The target was an acetoin reductase family protein from Physalacriaceae.

Target sequence: MSTPPRTAIITGAAQGVGKAIALRLSTDGCQVVVSDSTSQKLLLDELVSKITRTGRAAISVTADVSVESDVEDLVAKTVAHFGSIDIMVANDGAIAQSAHTILDTSVEEWGRVFDPNVTNTLLCYKTAARAMIKQNRGGRIIGVCSSGEKSRCNARSTNNAIRGLTQIAACEWEKYGITVNGYAPGASDAPLVQQMDARVADLLHAGPEAYVEIMKTQTAFGRVNRPEEVVCVVSFLASEEAAFMTDSYIQQWALFNLVRRPCSNSGTIQLRSKC

Starting minibinder: MSFFEEFEEADGGNESAIQAFVKTVVPGAFQKYLEIAERGGDSPSDRRKLRAIRRVFRFVKNNPQLRELAIAHAKAELDEEDLPRFLELMAEVS

A model of the two together, with the target as the first chain:
């Protein structure tokens, strides 16, 4: 009488947010395939053991998500083992790079961050969608991105490219009952926050906590994110209840409108709550 | 088990998860509600989406902690055009 469990792939699952998502989707009742690079195999195996000890189904599959044949193999092994792929969580995050301005961004730095993040997302999206279309039972595709605030030039451009890709994919695949959404959790790197705090204090002739106070005004929660917050949002987007939610780019920097036209300078910068 | 049942069991005592739901999922549902209303959508697909959105609002309405936080967040974030529409939607779901 019970409906067969849904199968989820989580990339970048060996640790951090990806691990937390895998654990949550398992608790939600999904069969999970946890994936990461070959160098993370031991951590993936530990995660699988943790899940299977609770009586829930999991396997690990190592993959380089920048390599199309690896992503194809990841999806093929998922379908071979569990019979379907229903949820793709593309969480193989970018390596953060610090660049202050466009003039300081080298082409090599650009290529090391922008290309891999966008390409990895594309490969996960299209390979999962191809299988979901063949299965003809819909699906959930969720792109999880690191916060863009740490590398303003490159990370922000990457996030906007992934947002555009998500919108196109959602439009193309809605007819197949596939939802495509992006989610960019807020900053969570405490050492970087400390470094930014000192730099902002020096630039503004302000107290030692100037950056933390700015971050409080620019995040939805007035603090850095916790894994529980990220996994709750991903759990909803993966759920049947989220069938209406597609073509969205959820950013926990709910103050997106606060980063409006920084180049409009000397004039009044107006916040538009609807944009 | 539905997301709402899982949320109550897994997240119901976790203030961080409750605030994430209220500050992301509820606004996202409302944004989609406004998008459908703005284009006058009435296809079978649009009606299914509206029913799902109303289920989110019904769940929030029927959970006093979620309801209070969602209304407070809406009052803080929505302008004079959208806030009445949010409150009307919350009131009309059963």
């Amino acid at each position: 009488m019970s409906t067969p469990p849904r199968t989820a792939i989580i990339t970048g699952a060996a640790q951090g947010v990806g691990k937390a998502i895998a654990l949550r989707l398992s608790t939600d009742g999904c069969q999970v395939v946890v994936s990461d690079s070959t160098s993370q195999k031991l951590l993936l195996d530990e995660l699988v053991s943790k899940i299977t000890r609770t009586g829930r189904a999991a396997i690990s599959v190592t993959a380089d998500v920048s390599v199309e044949s690896d992503v194809e193999d990841l999806v093929a092994k998922t379908v071979a083992h569990f019979g379907s792929i229903d949820i793709m969580v593309a969480n193989d995050g970018a390596i953060a790079q610090s660049a202050h301005t466009i003039l300081d961004t080298s082409v090599e730095e650009w290529g090391r961050v922008f290309d891999p993040n966008v390409t990895n997302t594309l490969l996960c999206y299209k390979t999962a969608a191809r299988a979901m279309i063949k299965q003809n039972r819909g699906g959930r595709i969720i792109g999880v991105c690191s916060s863009g605030e740490k590398s303003r030039c490159n990370a922000r451009s990457t996030n906007n490219a992934i947002r555009g890709l998500t919108q196109i994919a959602a439009c193309e695949w809605e007819k197949y009952g596939i939802t495509v959404n992006g989610y960019a959790p807020g900053a969570s790197d405490a050492p970087l926050v400390q470094q930014m705090d000192a730099r902002v204090a020096d630039l503004l002739h302000a107290g030692p906590e100037a950056y933390v106070e700015i971050m409080k005004t620019q995040t939805a929660f007035g603090r850095v994110n916790r894994p529980e917050e990220v996994v709750c949002v991903v759990s909803f987007l993966a759920s049947e209840e989220a069938a209406f939610m597609t073509d969205s780019y959820i950013q926990q920097w709910a103050l997106f409108n606060l980063v409006r036209r920084p180049c409009s300078n000397s004039g009044t910068i107006q916040l538009r709550s609807k944009c | 088990m539905s997301f709402f049942e899982e949320f109550e069991e897994a997240d119901g005592g976790n203030e961080s998860a409750i605030q994430a739901f209220v500050k992301t999922v509820v606004p996202g549902a409302f944004q989609k509600y406004l998008e459908i209303a703005e284009r006058g959508g009435d296809s079978p697909s649009d009606r299914r989406k509206l029913r799902a959105i109303r289920r989110v609002f019904r769940f929030v309405k029927n959970n006093p902690q979620l309801r209070e936080l969602a209304i407070a967040h809406a009052k803080a974030e929505l302008d004079e055009e959208d806030l009445p529409r949010f409150l009307e939607l919350m009131a009309e779901v059963s």

All the structures and outcomes here were predicted by computer, and none was measured in an experiment.

## Mutant 1

Let's begin with Asn14Asp/Ser16Glu/Lys49Arg. The binder's Asn14, in a loop, grazed the target's Glu228. Ser16, in helix 2, hydrogen-bonded to Arg223 and lay against Glu229, while Lys49, in helix 3, formed a salt bridge with Glu174 and rested on Phe244.

The modelled interaction got weaker, so the starting design remained our reference, the best design so far. No reliable pose emerged, but we can suspect repulsion, since both new acidic side chains sat at positions near target glutamates.

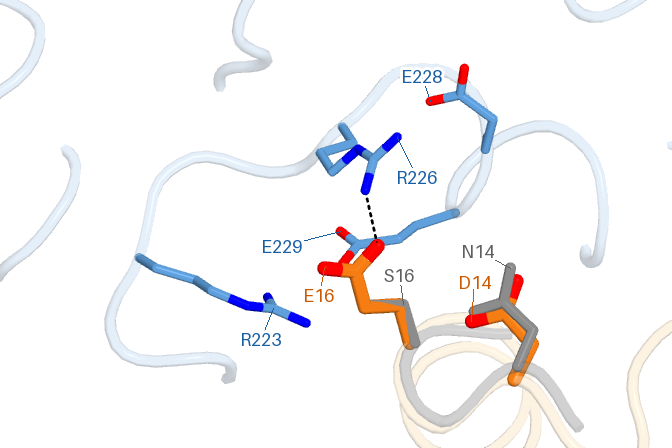
Ser16Glu and Asn14Asp near the target's Arg223, Arg226, Glu228 and Glu229, with old side chains gray, new ones orange and target residues blue. Throughout, dashed lines are the polar contacts of just the one model drawn; some don't hold up in repeat predictions, and the text doesn't count them.

## Mutant 2

Ala17Glu/Phe21Glu/Lys23Arg changed helix 2. Ala17 and Phe21 both brushed the target's Cys232, and Lys23 lay on Phe221 and hydrogen-bonded to the backbone of Ala220.

This time the modelled interaction became far weaker, and the binder could not be placed with confidence. Burying charges beside a nonpolar patch is costly, which may explain it, though no edit was tested alone.

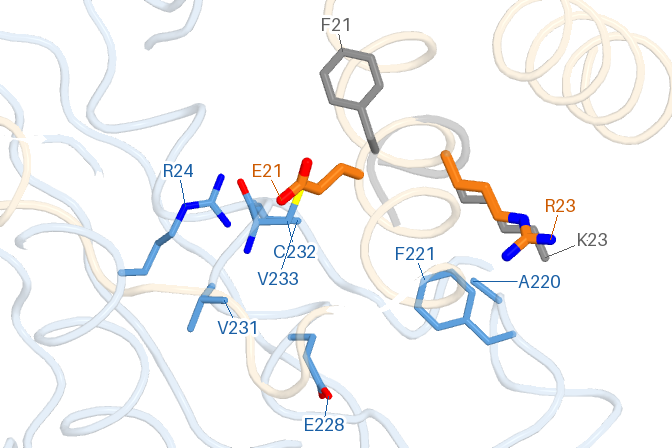
Lys23Arg and Phe21Glu laid onto the earlier pose, with target residues including Ala220, Phe221 and Cys232.

## Mutant 3

Now to helix 1, with Phe3Gln/Phe7Val. Phe3 sat against the target's Ser235, Phe236, Ser239 and Glu241, and its backbone hydrogen-bonded to Glu241. Phe7 covered Cys232.

The result was a much weaker modelled interaction, with no dependable pose. Both aromatic rings had given way to smaller side chains, so the helix probably lost much of its packing surface.

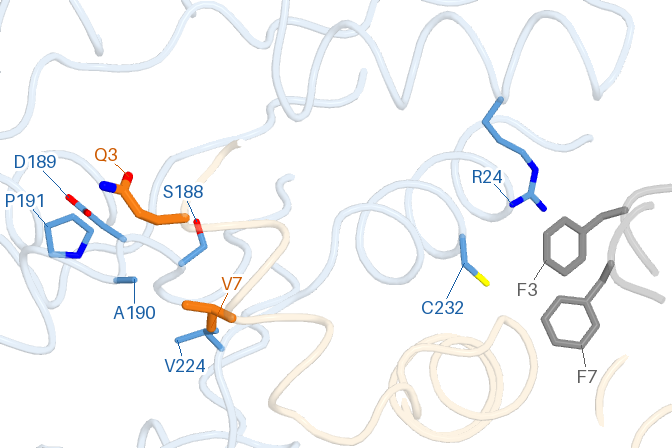
Phe3Gln and Phe7Val laid onto the earlier pose, with target residues including Arg24, Val224 and Cys232.

## Mutant 4

Next came Phe4Tyr/Lys49Trp/Glu77Pro. Phe4 leaned on the target's Glu241, Lys49 reached Glu174 and Phe244, and Glu77, in helix 4, only skimmed Ser273.

The modelled interaction weakened sharply, and the pose was uncertain. Tryptophan cannot keep lysine's salt bridge, and proline tends to disrupt a helix, so either could have been responsible.

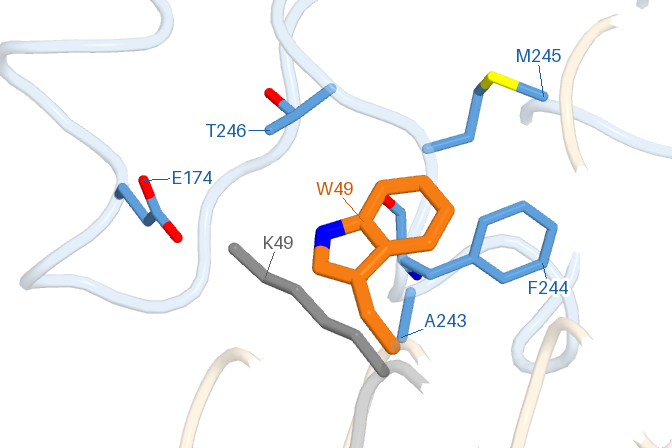
Lys49Trp laid onto the earlier pose, near the target's Glu174, Ala243, Phe244 and Met245.

## Mutant 5

Asp11Gln/Asp82Gln removed two negative charges. Asp11, in the loop after helix 1, formed a salt bridge with the target's Arg24. Asp82, in helix 5, had no lasting contact.

Here the modelled interaction was far weaker, and no trustworthy pose was found. Losing the charge that paired with Arg24 seems the likelier cause, although Asp82Gln cannot be excluded.

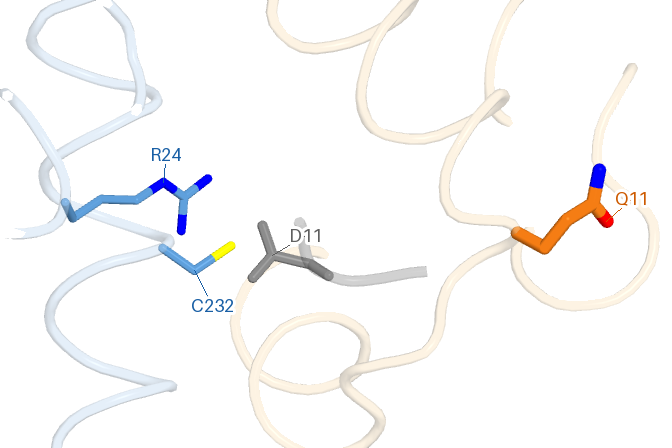
Asp11Gln laid onto the earlier pose, beside the target's Arg24 and Cys232.

## Mutant 6

In Ala10Gly/Phe21Tyr/Asp82Glu, neither Ala10, in helix 1, nor Asp82 had held a steady contact, and Phe21 had only brushed the target's Cys232.

The modelled interaction got weaker. None of the new residues engaged the target steadily, but the binder shifted. Phe3 lost Ser239 and Glu241 and met Cys232, Glu6 paired with Arg24, and Glu15 reached Leu204. Glycine may have loosened helix 1, but the contacts gave no clear explanation.

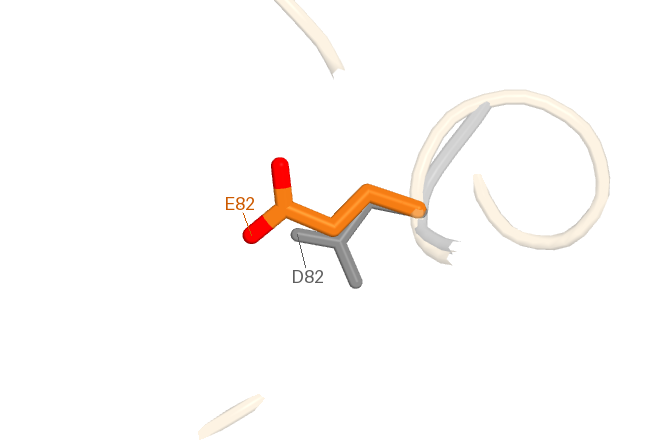
Asp82Glu, with the old binder laid onto the new pose and no target residue close enough to draw.

## Mutant 7

Consider Phe3Ser/Phe4Tyr/Gly28Asn. Phe3 occupied the patch around the target's Phe236, Phe4 touched Glu241, and Gly28, in helix 2, lay just within reach of Met245.

A large weakening of the modelled interaction followed, with no convincing pose. Serine could replace little of Phe3's packing, a plausible cause, though Phe4Tyr had also featured in an earlier loss.

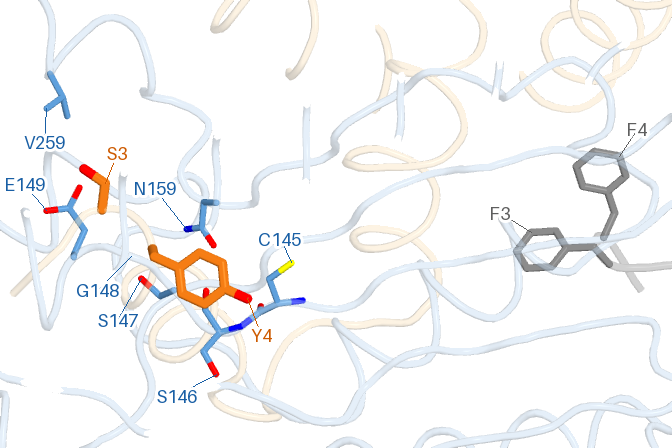
Phe3Ser and Phe4Tyr laid onto the earlier pose, with target residues including Cys145, Ser146, Ser147 and Glu149.

## Mutant 8

Phe3Arg/Lys32Arg edited that same Phe3, together with Lys32 in helix 2, which rested on the target's Phe244 and hydrogen-bonded to the backbone of Thr246.

The modelled interaction came out much weaker, again without a reliable pose. Glutamine, serine and arginine at position 3 had now all accompanied large losses. Each had companion edits, but the pattern suggested a need for an aromatic ring.

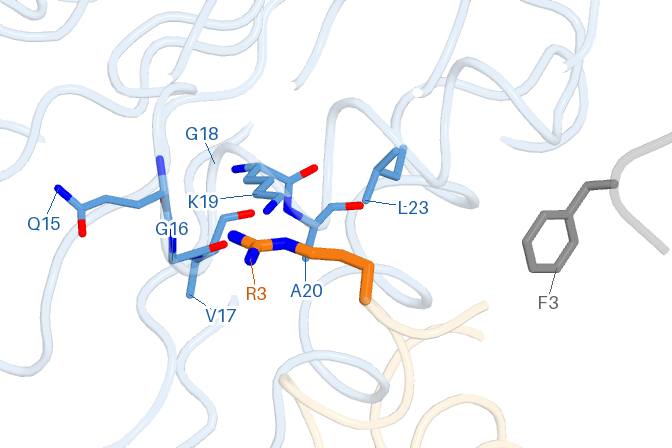
Phe3Arg laid onto the earlier pose, with target residues including Gln15, Val17, Lys19 and Leu23.

## Mutant 9

That brings us to Glu6His/Ser16Arg. Glu6, in helix 1, sat near the target's similarly charged Asp28, while Ser16 touched Arg223 and Glu229.

The modelled interaction got stronger, and this mutant became the reference. His6 hydrogen-bonded to Asp28. Arg16 formed a salt bridge with Glu229, though it also pressed against the positive Arg226. As the pose shifted, Phe4 gained Phe236, Asp11 gained Cys232 and Asn14 gained Glu228, while Phe3 and Thr24 gave up some packing. Better charge matching probably helped, and it would also fit the earlier loss with glutamate at position 16.

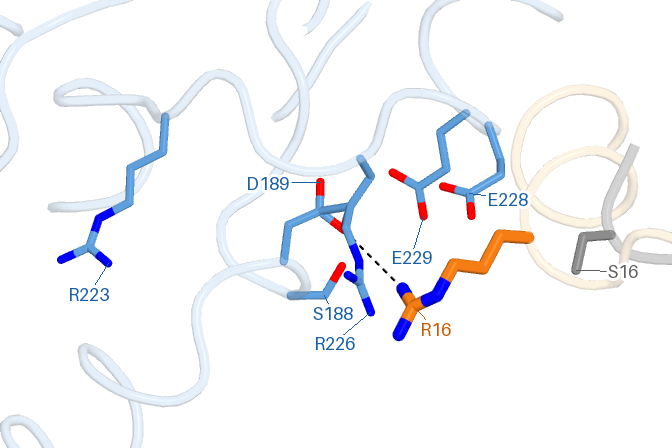
Ser16Arg among target residues including Arg223, Arg226, Glu228 and Glu229.

## Mutant 10

On this new reference came Ala10Gln/Asp11Tyr. Ala10 grazed the target's Arg24, and Asp11 held its salt bridge to Arg24 while touching Cys232.

The modelled interaction grew far weaker. Yet both new residues hydrogen-bonded to Arg24 and packed against it, and Tyr11 kept Cys232. The salt bridge was gone, however, and the shifted pose brought the binder's Arg16 against the target's Arg223. As with Asp11Gln, neutral groups seemed a poor substitute for the charge.

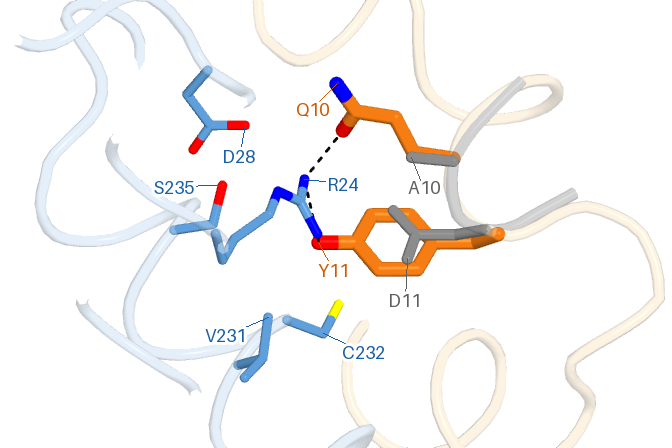
Asp11Tyr and Ala10Gln near the target's Arg24, Asp28, Cys232 and Ser235.

## Mutant 11

Gly28Arg/Ala52Met/Lys75Phe was next. Gly28 skimmed the target's Met245, Ala52 in helix 3 sat on Phe244, and Lys75 in helix 4 made no steady contact.

Against the reference, the modelled interaction was much weaker. The pose moved, with Arg28 lying on Met245 and hydrogen-bonding to Ser248, Met52 still on Phe244, and Phe75 unengaged. Those contacts did not explain the loss. Perhaps the larger side chains crowded the surfaces apart.

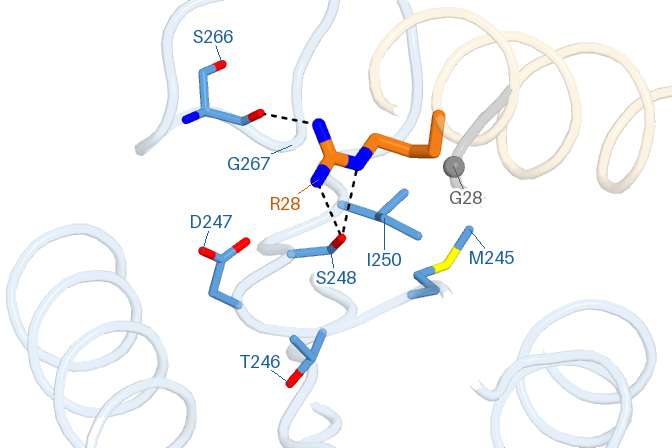
Gly28Arg near target residues including Met245, Thr246, Asp247 and Ser248.

## Mutant 12

Then came Ala29Ser/Lys49Arg/Leu78Asp. Ala29, in helix 2, and Lys49 both touched the target's Phe244, with Lys49 also paired to Glu174. Leu78, in a loop, had no regular partner.

The modelled interaction stayed about the same, and the reference was kept. Ser29 and Arg49 preserved the old contacts, and Asp78 made none. A shift restored Thr24's packing on Val233 but cost some on Phe236 and Cys232. Arginine appeared able to do lysine's job, which made the acidic edits the likelier trouble in the first mutant.

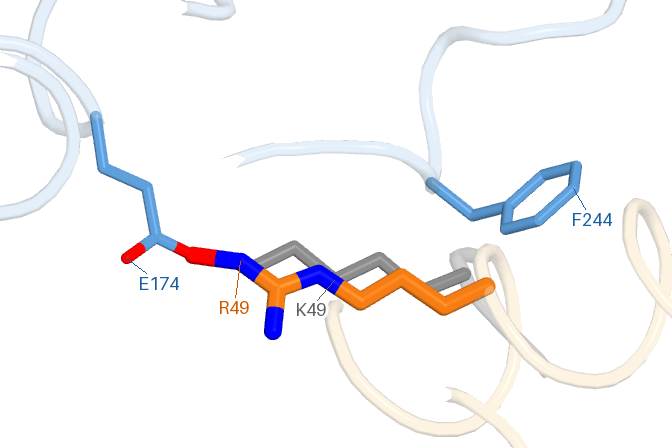
Lys49Arg beside the target's Glu174 and Phe244.

## Mutant 13

Take Ala17Met/Gln31Arg/Ser45Arg. In the reference, Ala17 rested on the target's Cys232. Neither Gln31, in helix 2, nor Ser45, in helix 3, held a steady contact.

The modelled interaction strengthened, giving us a new reference. Met17 spread across Cys232, Val233 and Phe236. Arg45 hydrogen-bonded to the backbone of Lys175 and Tyr176 and lay against Tyr176 and Gly177, while Arg31 stayed unengaged. In the shifted pose, Arg16 left Arg226, His6 hydrogen-bonded to Arg24, and Phe3 picked up Cys232 and Ser239. Methionine probably suited a nonpolar patch that glutamate had not, though Arg45 may have mattered as much.

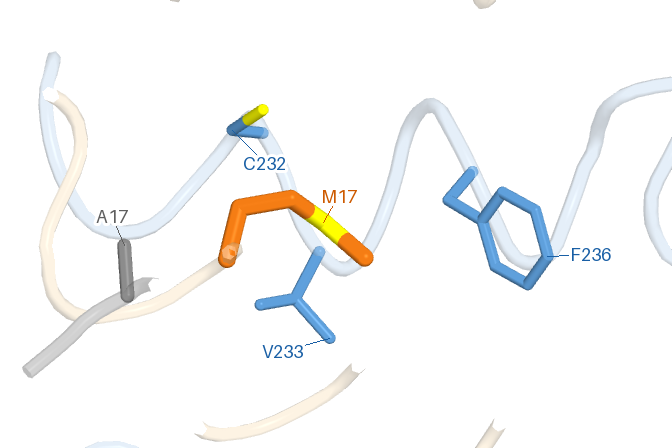
Ala17Met by the target's Cys232, Val233 and Phe236, with the old binder laid onto the new pose.

## Mutant 14

We turn to Phe3Trp/Ala20Val/Glu35Gln. Phe3 now touched the target's Cys232, Ser235, Phe236 and Ser239. In helix 2, Ala20 sat on Ile250 and Glu35 had no lasting contact.

The modelled interaction became stronger, and these edits were carried forward. Trp3 kept the old packing, extended it to Glu241, hydrogen-bonded to Ser235 and restored the backbone hydrogen bond to Glu241. Val20 stayed on Ile250, Gln35 remained unengaged, and Asn14 lost Cys232. A larger ring with a hydrogen-bond donor plausibly suited this partly polar patch, although its effect was not isolated.

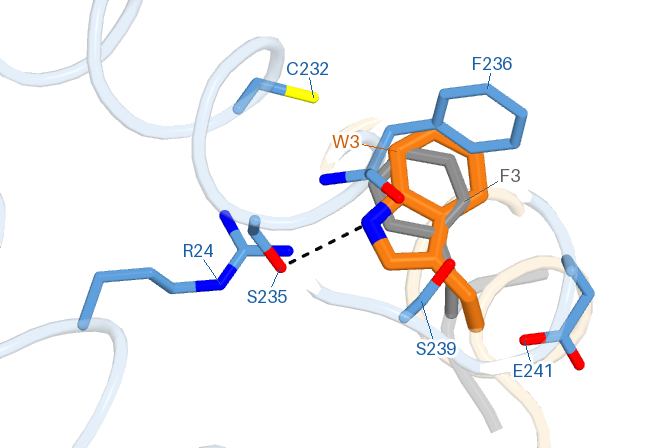
Phe3Trp among target residues including Cys232, Ser235, Phe236, Ser239 and Glu241.

## The design and its target

That last mutant was the overall best, carrying Phe3Trp/Glu6His/Ser16Arg/Ala17Met/Ala20Val/Gln31Arg/Glu35Gln/Ser45Arg. Its modelled interaction was far stronger than the starting design's, and its interface was confidently predicted.

Final sequence: MSWFEHFEEADGGNERMIQVFVKTVVPGAFRKYLQIAERGGDSPRDRRKLRAIRRVFRFVKNNPQLRELAIAHAKAELDEEDLPRFLELMAEVS

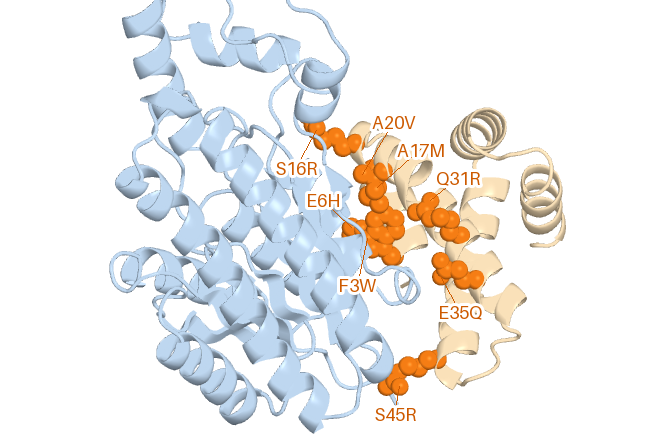
The final complex, with the target pale blue, the binder pale orange and side chains that differ from the start as orange spheres.

So what did this target want? The predictions favored nonpolar cover over its Cys232, Val233 and Phe236, supplied by an aromatic residue at binder position 3, with tryptophan in the best design, and by Phe4, Phe7, Met17, Phe21 and Val25. The binder's Val20 and Thr24 covered Ile250, while Ala29, Ala52, Ile53 and Val56 surrounded Phe244.

Around that core, they favored matched charges: aspartate at binder position 11 for the target's Arg24, arginine at 16 for Glu229, and lysine or arginine at 49 for Glu174. Histidine at 6 and arginine at 45 added hydrogen bonds.

They disfavored designs that lost the ring at position 3, neutralized 11, put acids at 14 and 16 or at 17 and 21, or added bulk at 28 and 52. Since edits always came in groups, these remained inferences about individual positions.